A histidine in a loop of a eukaryotic peptidyl-tRNA hydrolase lay at the centre of the site addressed by this nanobody, beside helices bearing both charged and aliphatic side chains. Structures and outcomes were computed rather than measured, so every verdict on binding is a prediction from a modelled interface.

Target sequence: MNRLRAGILEECKLVLVVRTDLKMDKGKIAAQCSHATLACYKAMQKQNPSLLQHWERYGQTKVALKISTEEEMLALERRAKSAGLCARSILDAGRTQIAAGSRTVLGIGPGPVKLVDQITGHLKLL

Starting nanobody: QVQLQESGGGLVQAGGSLRLSCAASGSDLSLYGTTWYRQAPGKQREWVATMFTDGGSIYASSVEGRFTLSRDNAKNTVYLQMNSLKPEDTAVYYCNLLVNRDDYWGQGTQVTVSS

A model of the two together, with the target as the first chain:
């Protein structure tokens, strides 16, 4: 069972989970969130175009949340996928002091607000 | 007013077990995710585990297989069962709840694991 549906009036949202421990400035956060949005959009065009269109038609609602470790982010990504949600994380180009590129933002959705909240409701707003 | 109370900490030998409790008042734990964090002296606060509203859980790799979350809705309490404890598990353990965008923390409970 990997297809989510939303009724005509059912709200959907995309959540962007941002690594605040990386201390990215506002411009980098904006760019990384844009990458995550596009990655989720492209994935949803293949996985569930009807749900994507519903979210897009009703305003493309987005919520930015924060998380403090890569380990929690990776576990959350797996949990979201197990729940049937699209989830995509963004790897930044490497920094000199960081092994392989940092995992900066996790996009979850778009999907029904109730299901997305079940997965992400324990995280604070960015 | 939402309040969280951690309990169940103490001194235990390596290989031993403890069960921590996070009891809530002023809010229903089943409606919100509950997260455990820990902090050792001189270190940054570390994520340990999260329980979702459906009762599912995720764990940090350092504790997976050894720690288990559960919830008793009648007592409005989340438990962290900690088995096979190691000295590196020594820390103050905090539970955290996010209710309507407001962040709530308990006072913490000390866990000390001797070698």

Residues were numbered sequentially along each chain, not by an antibody scheme. The histidine, target His122, was initially flanked by binder Thr50, Phe52 and Leu98. Each trial modified the reference, meaning the best design so far.

Relative to the starting reference, G56E made the predicted interaction neither stronger nor weaker, and was not kept. Gly56 in CDR2 had only grazed target Arg79, whereas glutamate packed against it. Despite the opposite charges, no salt bridge appeared.

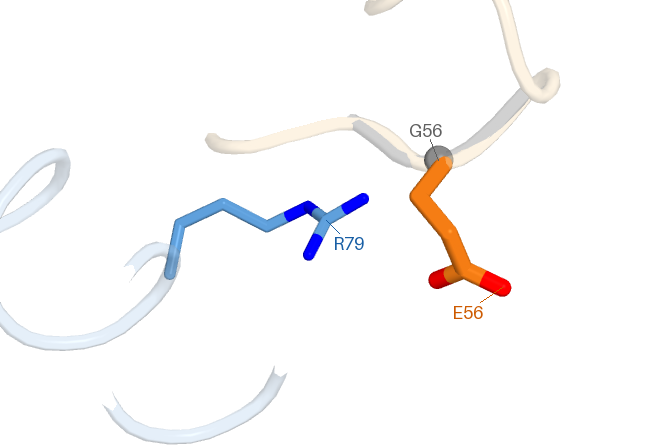
G56E beside target Arg79, with the old side chain gray, the new one orange and the target blue. Here and below, any dashes link polar atoms that lie close in one sampled model; some don't hold up in repeat predictions, and the text doesn't count them.

The pair L98F/R101Y was a large predicted regression from the reference. In CDR3, Leu98 had rested against target His122, Leu123 and Lys124, and Arg101 against Leu125. With both aromatic rings present, the binder could not be placed reliably. Crowding was plausible, but neither replacement could be blamed individually.

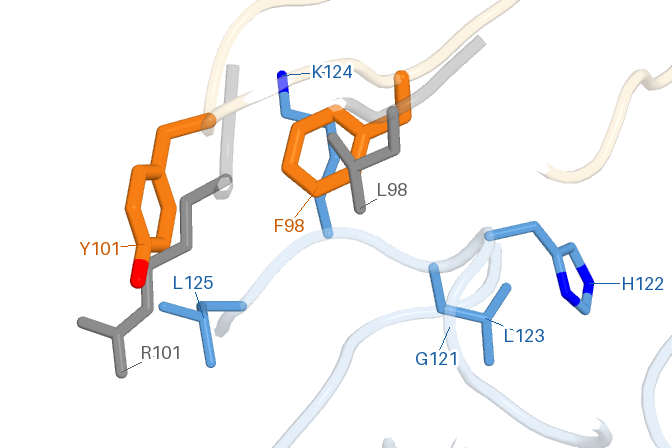
L98F/R101Y with the target loop from Gly121 to Leu125.

Predicted affinity following G33A decreased sharply. Gly33 in CDR1 had lain just within reach of target His122, and the alanine variant had no dependable binding geometry, suggesting little room for even a methyl group.

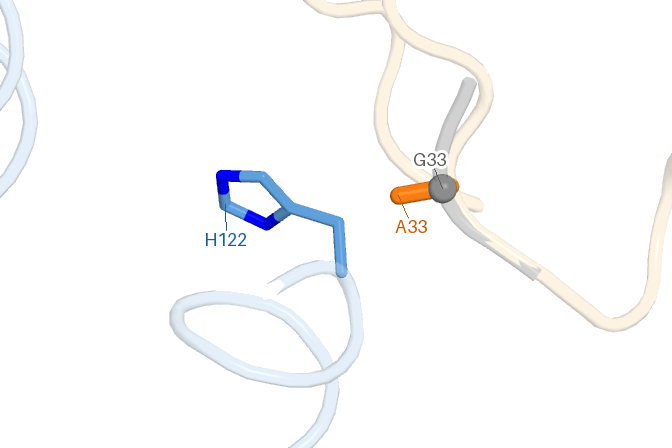
G33A beside target His122.

Against the reference, L98D/D103T made the modelled interaction far weaker. The pair removed the leucine covering the target loop and CDR3 Asp103, which had formed a salt bridge with target Lys124. No trustworthy complex emerged, leaving the possible costs of burying a charge and losing an ion pair unresolved.

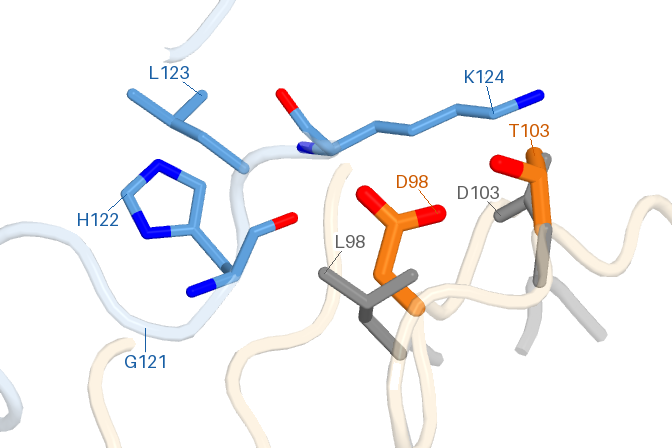
L98D/D103T with target Gly121 to Lys124.

L98V was a predicted improvement and became the reference. The shorter valine kept target His122 but relinquished Leu123 and Lys124, while binder framework Trp47 gained packing against target Ala75. A compact hydrophobic residue may have let the nanobody settle more comfortably against the helix.

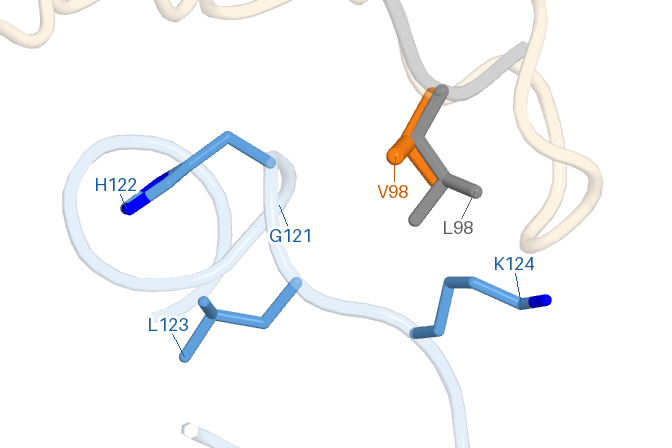
L98V with target Gly121 to Lys124.

When G33A was repeated with Val98 in place, computed affinity decreased steeply. Alanine now packed against target His122, but binder Trp47 lost target Ala75. The methyl group may have propped the surfaces apart, or CDR1 may have needed a backbone conformation favored by glycine.

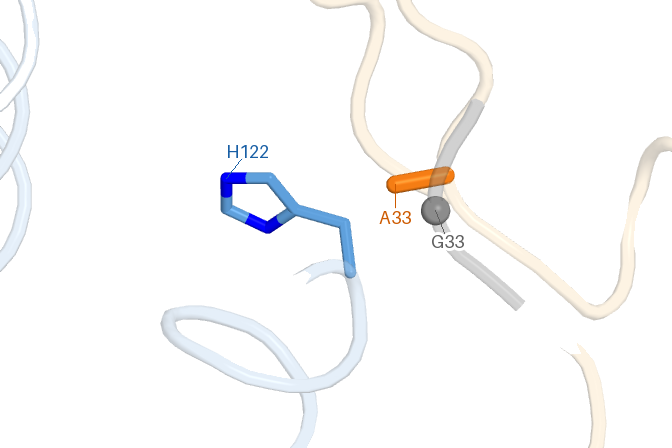
G33A next to target His122.

Relative to the reference, V98N made the predicted interaction much weaker. Like valine, asparagine lay against target His122, and it added hydrogen bonds to the backbone of His122 and Leu123. These presumably failed to repay the cost of stripping water from the amide.

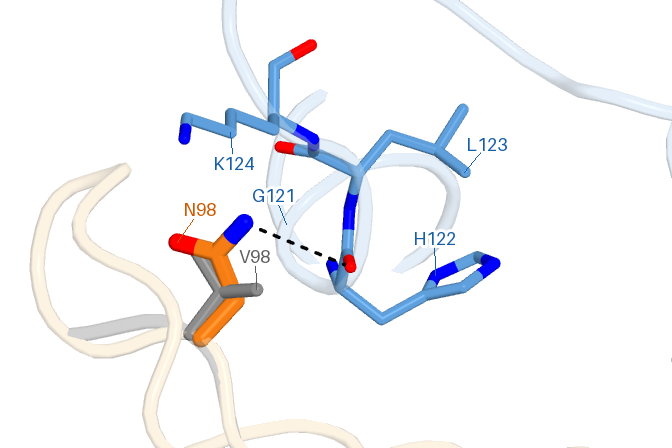
V98N with target Gly121 to Lys124.

T50K was a severe regression in modelled binding. Thr50 in CDR2 had abutted target His122, and the lysine variant could not be positioned with confidence. A long, charged side chain was probably hard to accommodate in the space threonine had filled.

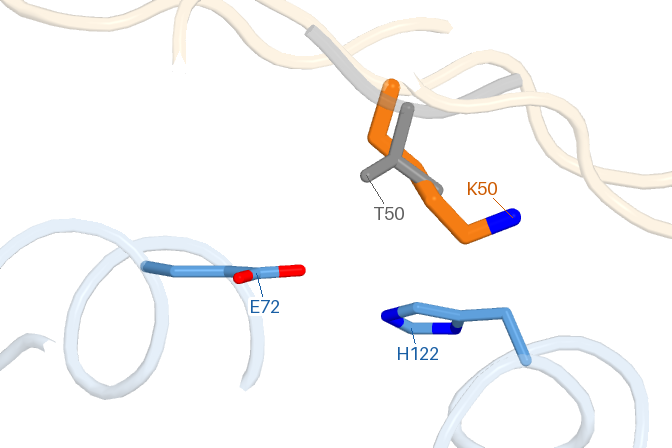
T50K with target Glu72 and His122.

Expected affinity following T50N decreased. Asparagine preserved threonine's contact with target His122, but binder Trp47 separated from target Ala75. Exchanging a branched side chain for a more polar amide may have altered how the nanobody sat.

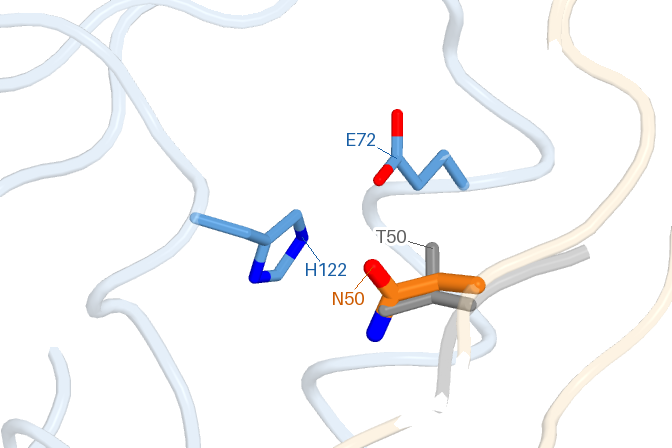
T50N with target Glu72 and His122.

Compared with the reference, F52H made the computed interaction weaker. Phe52 in CDR2 had nestled among target Leu76, Arg79 and Ile119. Histidine kept the latter two and hydrogen-bonded to the backbone of Gln118 and Ile119, but lost Leu76. Polar bonds were apparently a poor substitute for covering this hydrophobic patch.

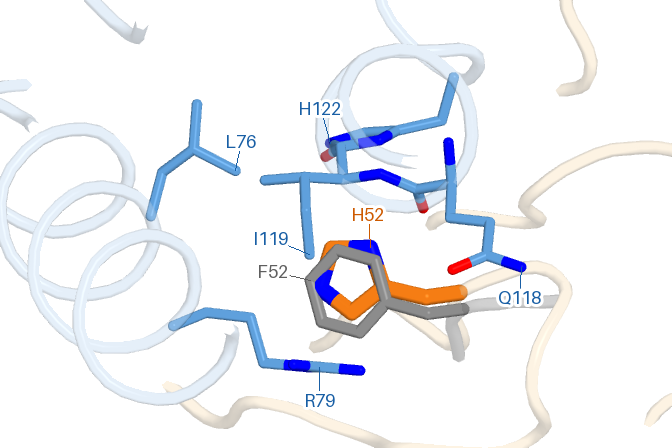
F52H with target Leu76, Arg79, Gln118, Ile119 and His122.

G33P/V98L was a large predicted step backward. Gly33 and Val98 had both bordered target His122, and the variant gave no reliable complex. Because restoring Leu98 left proline as the only difference from the starting nanobody, which had a defined interface, the rigid ring at position 33 was the likely source of disruption.

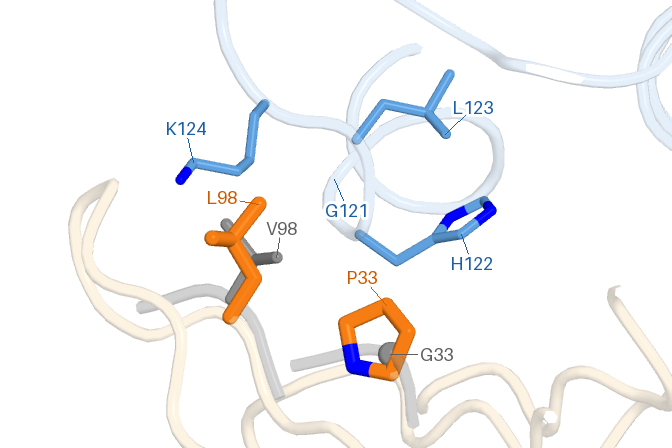
G33P/V98L with target Gly121 to Lys124.

Predicted affinity following R101D increased, and the replacement joined Val98 in the reference. Arg101 had packed against target Leu125 while lying near the similarly charged Lys13. Aspartate kept the packing and added a hydrogen bond to the Leu125 backbone, and binder Val98 gained contact with target Lys124. Both relief of repulsion and the new bond could have contributed.

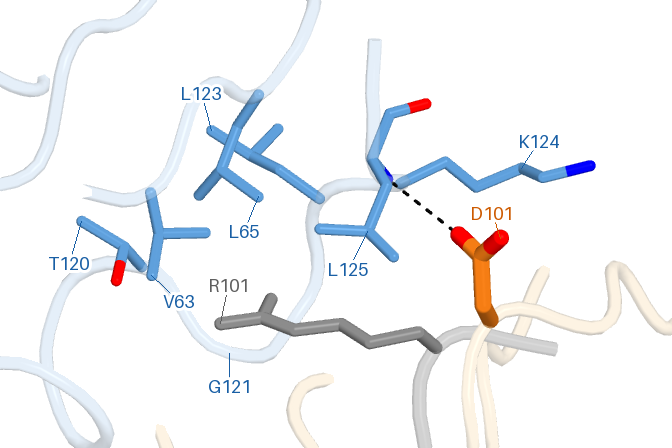
R101D among target residues including Val63, Leu65, Lys124 and Leu125.

Relative to that reference, G55L/G56I made the modelled interaction stronger, and both CDR2 replacements were carried forward. Position 55 had no persistent target contact before or after, whereas Ile56 packed against target Arg79, which glycine had only brushed. Isoleucine may have suited the arginine's aliphatic stem better than glutamate had, or replacing two glycines may have stiffened the loop. Neither replacement was tested alone.

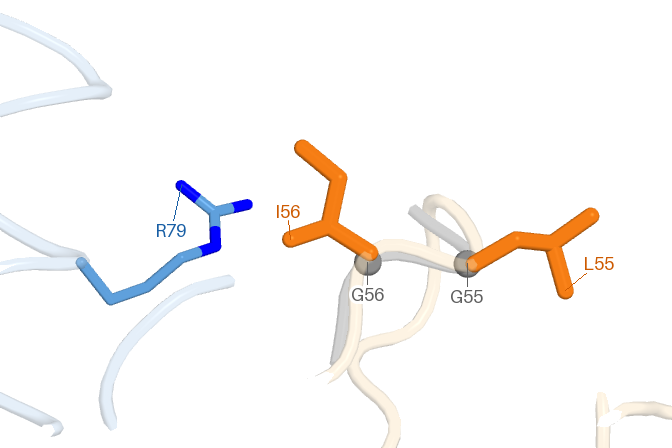
G55L/G56I with target Arg79.

D101E was a predicted regression. Glutamate retained the charge and the packing against target Leu125 but lost the backbone hydrogen bond, although binder Val98 gained target Leu123. The extra methylene probably misplaced the carboxylate, implying that length mattered as well as charge.

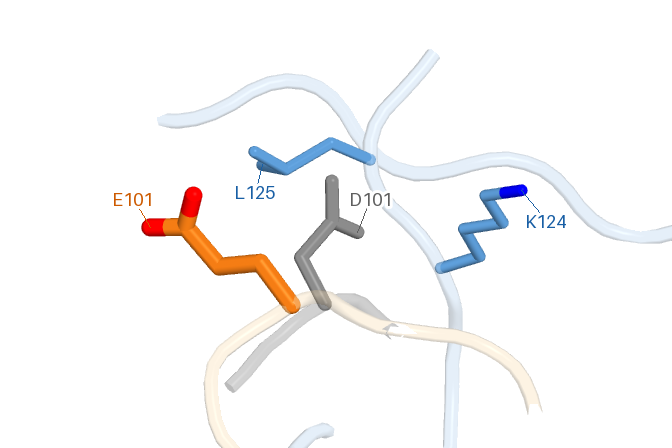
D101E with target Lys124 and Leu125.

Computed affinity following F52W fell greatly. Tryptophan kept phenylalanine's contacts with target Arg79, Ile119 and His122 and hydrogen-bonded to the Gln118 and Ile119 backbone, but lost Leu76. Binder Trp47 and Asp54 also parted from target Ala75 and Gln118, respectively, suggesting that the larger ring displaced its surroundings.

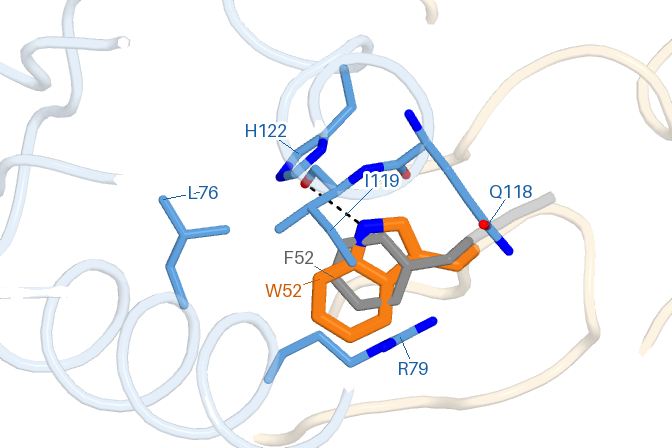
F52W with target Leu76, Arg79, Gln118, Ile119 and His122.

Against the reference, T50H weakened the predicted interaction. Histidine met target His122 as threonine had, and binder Asp54 gained a hydrogen bond to target Gln118, but binder Phe52 lost its own contact with His122. The bulkier residue may have competed with Phe52 for space.

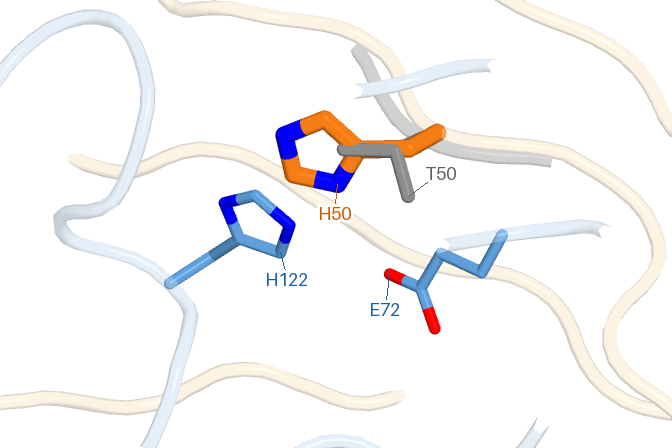
T50H with target Glu72 and His122.

F52D was a major regression in expected binding. Aspartate formed a salt bridge with target Arg79 but gave up all of the ring's packing. Binder Asp54 meanwhile lost its bridge to Arg79 and its contact with target Gln118. In effect, one ion pair replaced another while the hydrophobic patch was probably left poorly covered, even though binder Ile58 reached target Leu76.

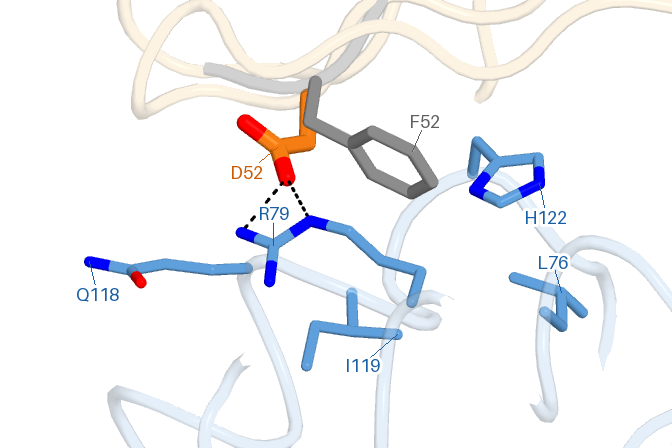
F52D with target Leu76, Arg79, Gln118, Ile119 and His122.

Modelled affinity following F52Y decreased drastically. Phenylalanine had fitted among target Leu76, Arg79, Ile119 and His122, but no credible arrangement was found for tyrosine. The added hydroxyl may have lacked room or a partner, though no contacts were available to confirm this.

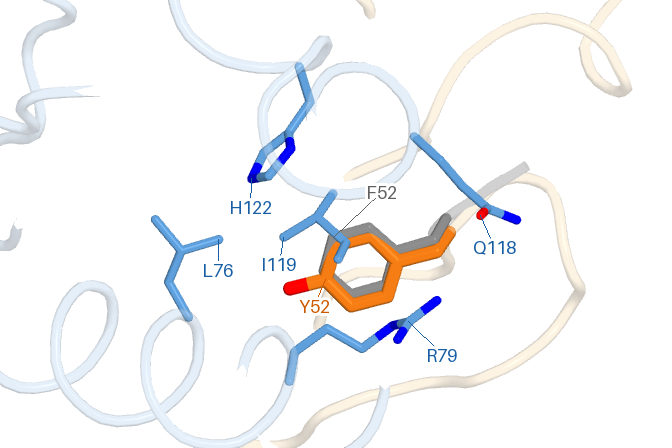
F52Y with target Leu76, Arg79, Gln118, Ile119 and His122.

The best design overall carried G55L/G56I/L98V/R101D. It was predicted to bind far better than the starting nanobody, through a confidently modelled interface.

Final nanobody: QVQLQESGGGLVQAGGSLRLSCAASGSDLSLYGTTWYRQAPGKQREWVATMFTDLISIYASSVEGRFTLSRDNAKNTVYLQMNSLKPEDTAVYYCNLVVNDDDYWGQGTQVTVSS

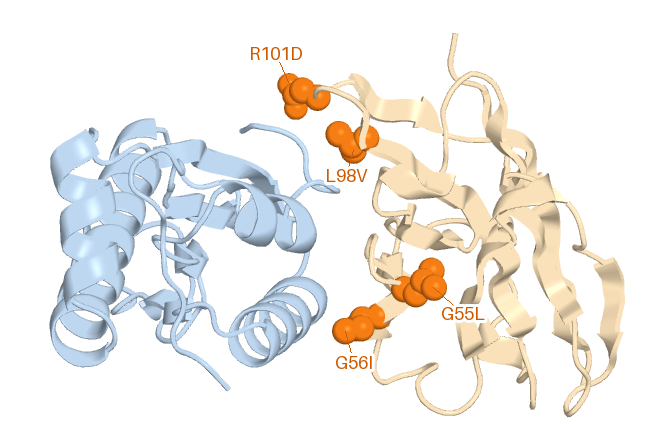
The final complex, with the target pale blue, the binder pale orange and side chains differing from the start as orange spheres.

The predictions favored a close fit around target His122, built from binder Gly33, a compact Thr50 and a small hydrophobic Val98. They also favored phenylalanine at position 52, against target Leu76, Arg79 and Ile119, over every alternative tried. At the edges, they preferred a short acidic residue at binder position 101, by target Leu125, and the aliphatic pair Leu55 and Ile56, the latter against target Arg79.

Supporting contacts, not tested individually, joined binder Trp47, Ile58 and Ser61 to the target helix spanning Glu71 to Ala75, binder Asp54 to target Arg79, and binder Asp103 to target Lys124. On the binder, the predictions disfavored replacing Gly33, enlarging position 50, making position 98 polar, and adding bulk or polarity at position 52. New hydrogen bonds or salt bridges did not compensate when they came at the expense of a well-fitted hydrophobic side chain.